# Interface changes in a minibinder against a CENP-V/GFA domain-containing protein

The target was a CENP-V/GFA domain-containing protein from Pseudomonadota.

Target sequence: MVEEYHEGGCVCGQLRFRALGSPHRVSLCSCQWCRKRSGSPIGLSVYFKKKQIAFLQGHLQTHTLYSDAGRWIKNQFCPDCGSPLTWTLEFLPEYRGFAGGAFDAPEFIYPERYIYSRSKPEWLQVASDIALCPTMAGPPKNTDDNSEPGP

Starting binder sequence: GKSEEEKKDEIVRIVFKFMAETEDPAGELLMADLEDAESVEEQMEVIAKIIKAGLLTPSDSSKLIDIMSKKFGEEYGEYLRSVQ

The predicted pose of the binder on its target:
């Protein structure tokens, strides 16, 4: 049995990596943090388990960001050209996220959902099988549970 | 009683009420793992990670733990409090 490799890298070619097999999660997101971090009104995050990833060439440079919850996110990029490529998270050390644009052949990338879609650009249409979540990922608004407390 | 699938769906709905406005990549991953969990036991492990990650205030964490204890079993409340 041989799983597919998905290769990628930075614009200048100094940084190369490959991912073995299928991603763990793929999401679109239009929250403000994702937009500003990516430089795009539409963030595309592709998560793999770290054991699926091999870095083939080059060295990542890291800049540590902090989420609204105060947890570090190590945002990693090519030091030669600045291409943002990948990141790791303080409390989910088994995962590594990738900017979807870092992959050479993006055909395997298909979002499960679009979170924070309340801020999606109106001109963008997505396939009907991609779940639109106005806020965080969760069940479709369809509650007949009228008794449970929340925050 | 409720089937395992009905319990899992209810747990997702309850946790979502606490997590809906979280703009944190760990929250995104953990909510997806919560939906995909194969058992209530696995869901409790995901909830423990949410609490450990600090994605909820201490007050909200305590409320969530109390709900899990009351609706799904005191053993779950005990487990979740131990990671608080």
């Amino acid at each position: 049995m041989v799983e597919e490799y998905h290769e990628g890298g930075c614009v200048c070619g100094q940084l190369r990596f490959r991912a073995l097999g299928s991603p763990h999660r793929v999401s679109l997101c239009s929250c403000q943090w994702c937009r500003k971090r990516s430089g795009s009104p539409i963030g595309l995050s592709v998560y793999f388990k770290k054991k699926q990833i091999a870095f083939l060439q080059g060295h990542l440079q890291t800049h540590t960001l902090y989420s609204d919850a105060g947890r570090w996110i190590k945002n990693q990029f090519c030091p030669d050209c600045g291409s943002p490529l990948t990141w790791t998270l303080e409390f989910l050390p088994e995962y590594r996220g990738f900017a979807g644009g870092a992959f050479d052949a993006p055909e395997f990338i298909y979002p499960e959902r679009y979170i924070y879609s309340r801020s999606k650009p109106e001109w963008l249409q997505v396939a009907s099988d991609i779940a639109l979540c106005p806020t965080m990922a969760g069940p479709p608004k369809n509650t007949d549970d009228n008794s449970e407390p929340g925050p | 009683g409720k089937s395992e699938e009905e319990k899992k769906d209810e747990i997702v709905r309850i946790v979502f009420k606490f997590m809906a406005e979280t703009e944190d990549p760990a929250g995104e991953l953990l909510m997806a793992d919560l939906e995909d969990a194969e058992s209530v036991e696995e869901q409790m492990e995901v909830i423990a990670k949410i609490i450990k990650a600090g994605l909820l205030t201490p007050s909200d964490s305590s409320k969530l733990i109390d709900i899990m204890s009351k609706k799904f079993g005191e053993e779950y409340g005990e487990y979740l409090r131990s990671v608080q």

All structures and effects on binding were predicted by computation, and none was measured.

## The loop before helix 2 and the surrounding helices

For E21->I/E23->A/E35->K/D36->N, predicted binding was far lower, and the starting design remained the incumbent. Binder E21, E35 and D36 had formed salt bridges with target R118, R113 and R25, respectively, while binder E23 lay against target C31 and Y116. The mutant could not be placed reliably on the target. Removing so much negative charge opposite these arginines was a plausible cause, though no single change could be blamed.

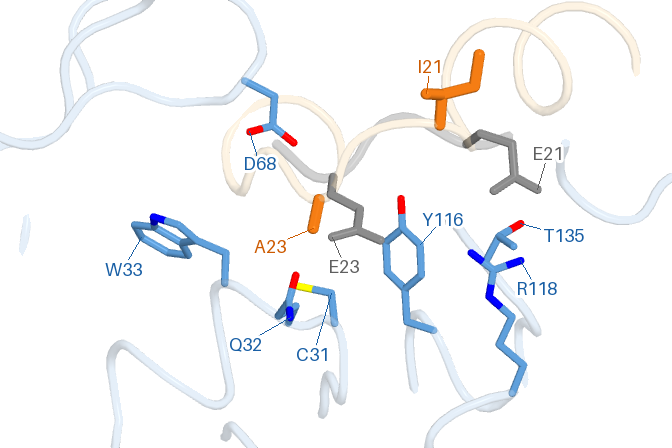
Binder E23->A and E21->I, with old side chains in gray, new ones in orange and target residues, including C31, Y116 and R118, in blue. Dashes in these pictures mark polar contacts in a single prediction; the description keeps to bonds found in a majority of the models.

Carrying D9->N/K52->E, the binder improved in predicted binding and became the incumbent. Binder position 9 had no consistent target contact in either form. In helix 3, binder K52 had only grazed target R71 and F91, whereas E52 hydrogen-bonded to R71 through its backbone. Replacing a positive charge with a negative one may have eased the approach to this arginine, but the changes were not tested separately.

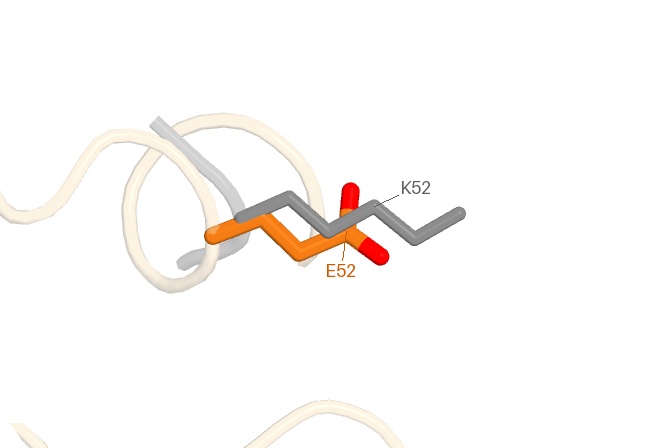
Binder K52->E, with no target residue close enough to be drawn.

Predicted binding by the D24->E/D36->R mutant trailed that of the incumbent. Binder E24 kept the hydrogen bond to target S67 and reached the backbone of target D68 and A69, but came close to the negative charge of D68. Binder R36 traded a salt bridge with target R25 for one with target E112, leaving its positive charge near R25. Repulsion at either site may have outweighed the new bonds.

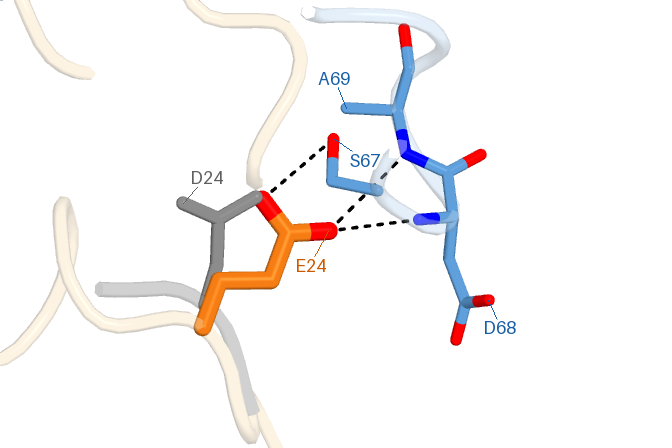
Binder D24->E beside target S67, D68 and A69.

The A26->V mutant was expected to bind more strongly than the incumbent, and replaced it. Near the start of helix 2, binder A26 had scarcely reached target L89 and L92, while valine rested against both and against F91. Fuller coverage of this hydrophobic patch probably explained the gain, which came despite the loss of the hydrogen bond between binder D24 and target S67.

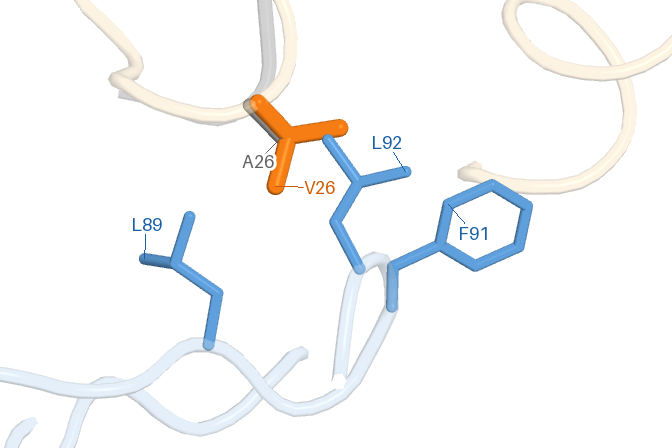
Binder A26->V with target L89, F91 and L92.

For E23->Q/E35->Y, computed binding held steady, and the incumbent was kept. Binder Q23 still lay against target C31 and Y116 but lacked the glutamate's hydrogen bond to the backbone of target Q32. Binder Y35 gave up the salt bridge with target R113 and met target G138 and P140 instead. The new packing may have offset the lost polar contacts, or those contacts may have contributed little.

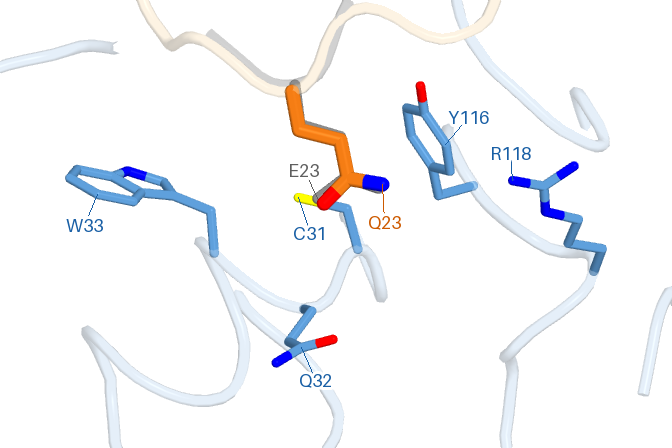
Binder E23->Q near target C31, Q32 and Y116.

With F18->R, the binder was impaired in modelled binding relative to the incumbent. In helix 1, binder F18 had rested on G150 and P151 at the target's C terminus, whereas arginine found no lasting partner. The binder shifted, and its K17 lost hydrogen bonds to the backbone of target D145 and E148. An aromatic ring suits a proline surface and may have helped hold the target's tail alongside this helix.

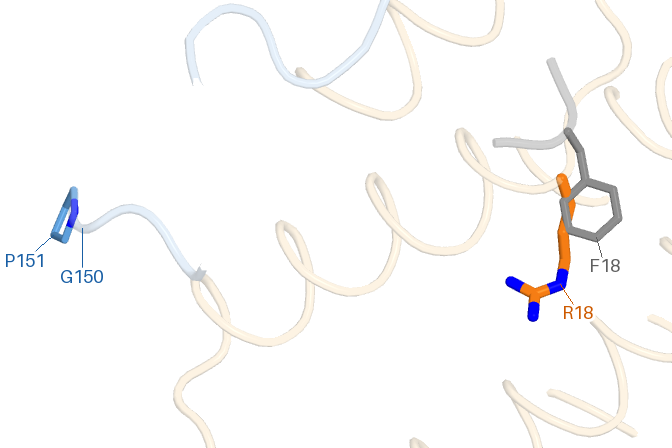
Binder F18->R with target G150 and P151.

Predicted binding by T22->V/E23->Q/G27->A/E35->Y surpassed that of the incumbent, and all four changes were carried forward. Binder V22 kept a backbone hydrogen bond to target Y116, and binder A27, like the glycine, only brushed target M136. Binder Q23 stayed against target C31 and Y116, and binder Y35 left target R113 for G138.

Because E23->Q/E35->Y had been neutral, the gain probably depended on T22->V, G27->A or both. Their contacts did not explain it, although alanine generally stabilizes a helix better than glycine does.

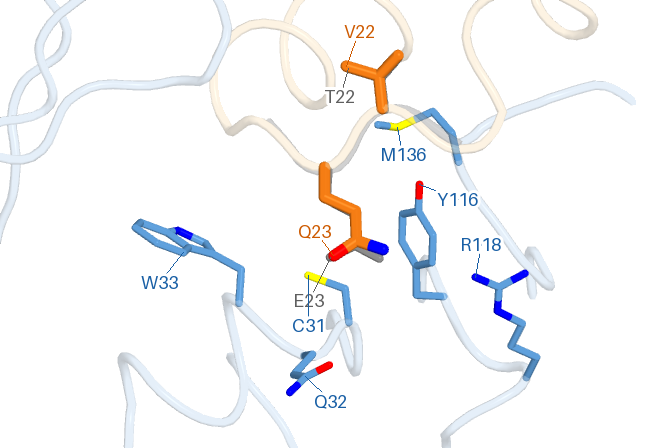
Binder E23->Q and T22->V near target C31, Y116 and M136.

## Helices 1 and 2 and the periphery

The R13->K/E21->R/V26->A/A32->P mutant was predicted to bind more weakly than the incumbent. Binder K13 lost the arginine's contact with target P139, and binder R21 put a like charge beside target R118 in place of a salt bridge. Binder A26 retained target F91 but lost L89 and L92. Binder P32 no longer made a backbone hydrogen bond to target R25, and proline may also have strained helix 2. Any of these could have contributed, including the reversal of the favorable A26->V.

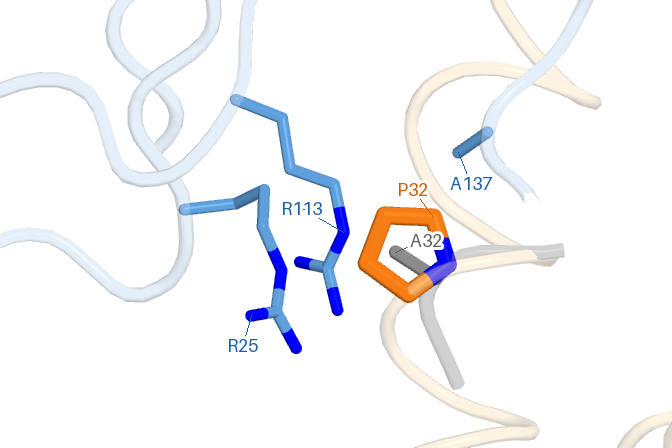
Binder A32->P with target R25, R113 and A137.

For Q23->E/Y35->E, which restored the starting residues, predicted binding was steady, and the incumbent stayed. Binder E23 lay against target C31 and Y116 as glutamine had. Binder E35 left target G138 and recovered its salt bridge with target R113, while binder D36 lost its own bridge to that arginine. The result supported assigning the earlier gain to binder V22, A27 or both.

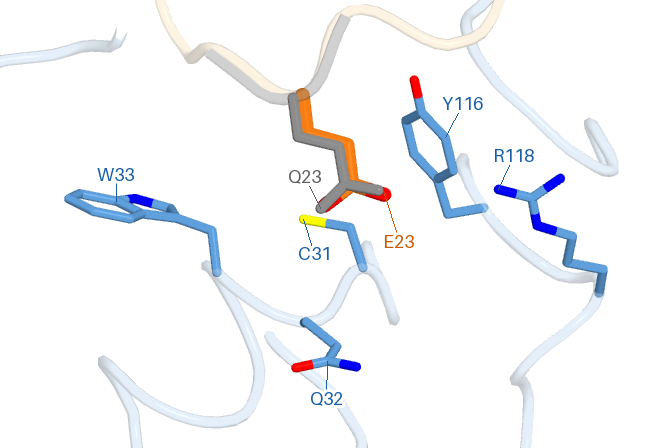
Binder Q23->E near target C31, Q32 and Y116.

Carrying V83->A, the binder was essentially unchanged in computed binding, and the change was not kept. This binder position lay in helix 5, where neither side chain had a persistent contact with the target, consistent with the lack of effect.

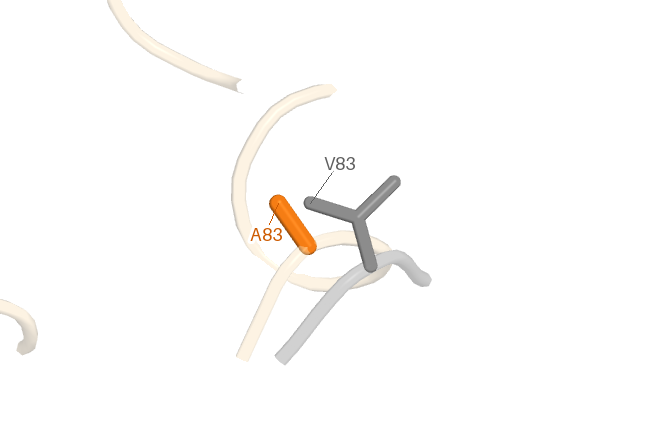
Binder V83->A, with no target residue near enough to be shown.

Modelled binding by F16->S/E21->D/L29->V/A32->G resembled that of the incumbent, which was retained. Binder F16 had covered the target loop from M136 to P139, whereas serine touched A137 and hydrogen-bonded to the G138 backbone. Binder D21 lost the salt bridge with target R118 but bonded through its backbone to target Y116. Binder V29 and G32 both lost packing against target R25, although G32 kept its backbone hydrogen bond. New contacts, including binder V12 against target P140, may have compensated for the smaller side chains.

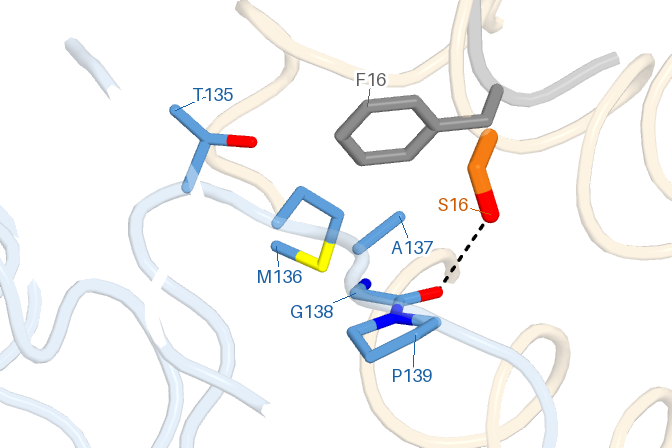
Binder F16->S beside the target stretch from T135 to P139.

## The surfaces around target F91, M136 and R25

The L30->F/Y35->N mutant was expected to bind far more weakly than the incumbent. Binder F30 met target L92 as leucine had, while binder N35 only skimmed the target loop around G138, where tyrosine had rested. Elsewhere, binder V26 and K49 lost contact with target F91, and binder E52 lost its backbone hydrogen bond to target R71. The bulkier F30 may have disturbed this neighboring patch, though its effect was not isolated.

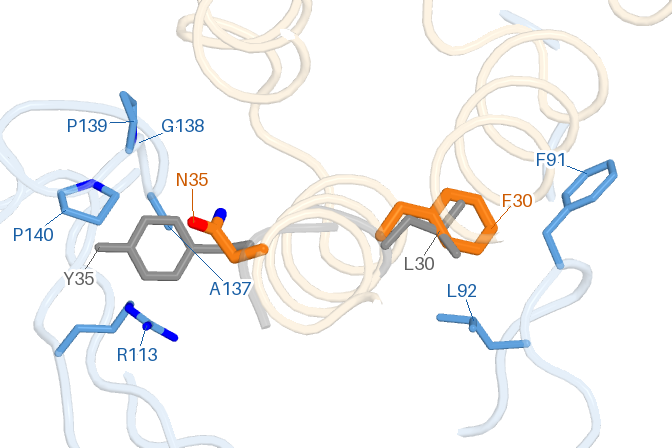
Binder Y35->N and L30->F with target F91, L92, R113 and A137 to P140.

For A53->L, predicted binding was far lower than the incumbent's. In helix 3, binder L53 preserved the alanine's backbone hydrogen bond to target R71 and its contact with target F91. However, binder V26 and K49 again parted from F91, and binder E52 lost its bond to R71. Leucine was probably too large for the site, keeping its own contacts at its neighbors' expense.

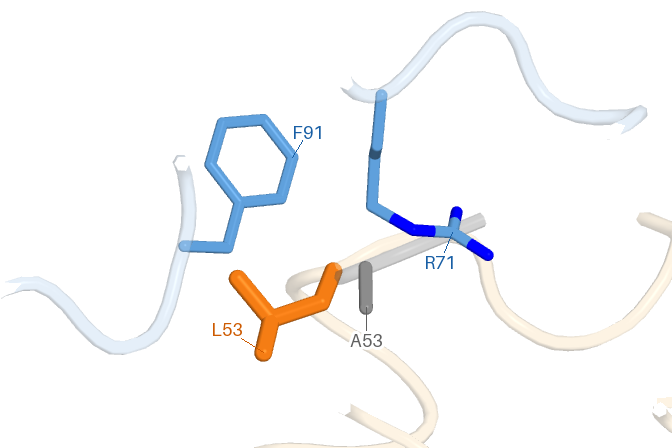
Binder A53->L with target R71 and F91.

With A20->Q, the binder was about level with the incumbent in predicted binding, and the change was not adopted. At the end of helix 1, both binder residues hydrogen-bonded to target Y116 and to the backbone of target M136. These bonds used the binder's main chain, which probably explained why a longer side chain was tolerated.

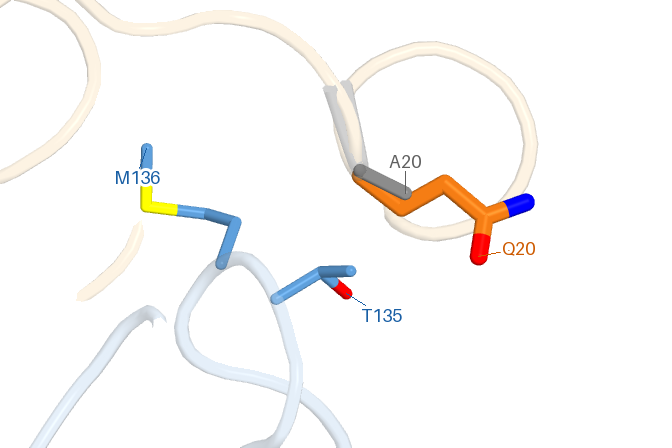
Binder A20->Q beside target T135 and M136.

Computed binding by A20->L/E28->K/Y35->K/E52->A trailed that of the incumbent. Binder L20 lost the main-chain bond to target M136. Binder K28 lay against target C29, I115 and M136 but lacked the glutamate's hydrogen bond to target S27. Binder K35 gained a bond to the backbone of target G138, and binder A52 kept the contacts with target R71 and F91. The lost hydrogen bonds were plausible causes, but the four changes could not be separated.

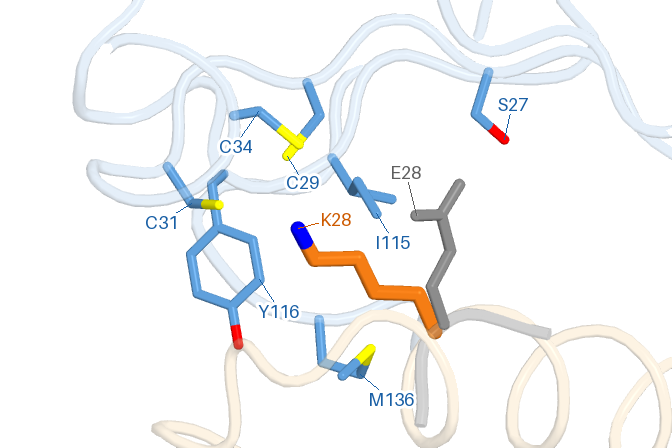
Binder E28->K among target S27, C29, I115 and M136.

The D33->W mutant was predicted to show far weaker binding than the incumbent. In helix 2, binder D33 had formed a salt bridge with target R25, which tryptophan hardly reached. The backbone hydrogen bond from binder A32 to R25 also disappeared, as did the bond from binder E28 to target S27. The small acidic side chain appeared to anchor this stretch of helix in a way that a large neutral ring could not.

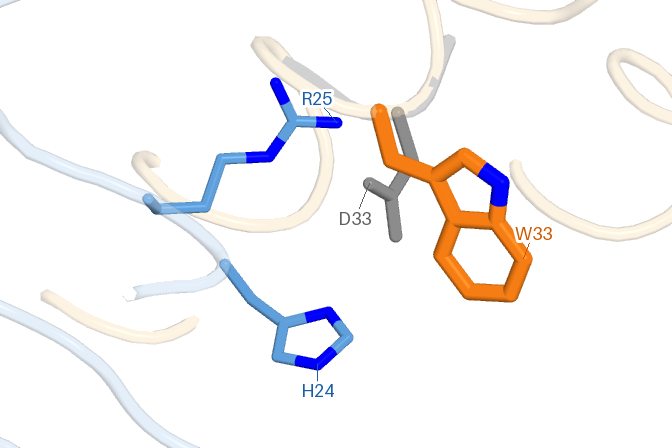
Binder D33->W with target H24 and R25.

For E21->D/A32->G, modelled binding was lower, and the incumbent stood. Binder D21 kept the salt bridge with target R118, while binder G32 kept its backbone bond to target R25 but lost the alanine's packing there. That loss, glycine's flexibility or aspartate's shorter reach may have mattered. The same changes had caused no net loss alongside F16->S/L29->V, so their cost was apparently offset or avoided in that setting.

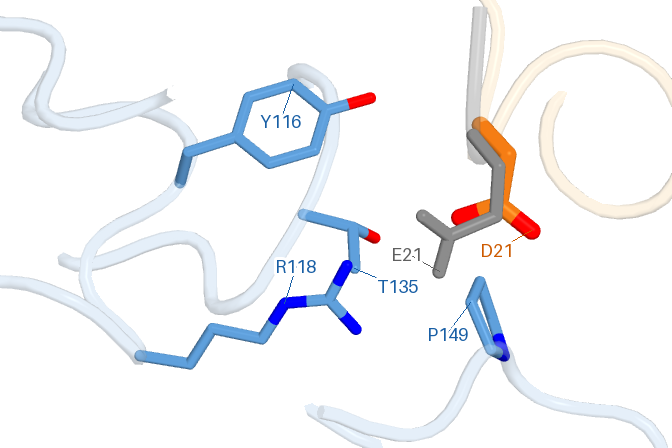
Binder E21->D near target Y116, R118, T135 and P149.

## The interface as a whole

The best design carried D9->N/T22->V/E23->Q/A26->V/G27->A/E35->Y/K52->E. Its interface was modelled with confidence, and its predicted binding was far better than that of the starting design.

Final binder sequence: GKSEEEKKNEIVRIVFKFMAEVQDPVAELLMADLYDAESVEEQMEVIAKIIEAGLLTPSDSSKLIDIMSKKFGEEYGEYLRSVQ

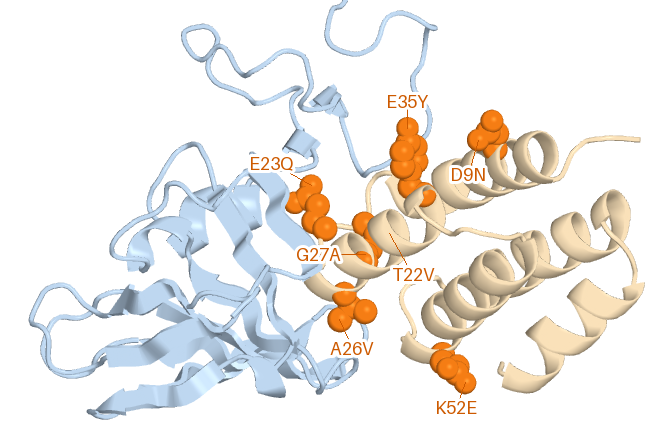
The final complex, with the target in pale blue, the binder in pale orange and side chains that differ from the start as orange spheres.

The predictions favored a close hydrophobic fit against target L89, F91 and L92. Valine at binder position 26 was the only improvement isolated to a single change, and it sat alongside binder P25, L29, L30 and a small A53. They also favored acidic side chains opposite the target's arginines, most clearly binder D33 against target R25. Support for binder E21 at target R118, binder D36 at target R25, binder E52 near target R71 and binder E28 at target S27 came only from combined changes, as did support for binder V22, A27 and A32. Phenylalanine was preferred to arginine at binder position 18, although its contact with the target's tail did not persist in the final model.

Binder position 20 accepted alanine or glutamine, position 83 accepted valine or alanine, and positions 23 and 35 served about equally as two glutamates or as glutamine and tyrosine. The predictions argued against added bulk at binder position 53 and possibly 30, a large neutral ring in place of binder D33, and broad removal of negative charge from the surface facing the target's arginines.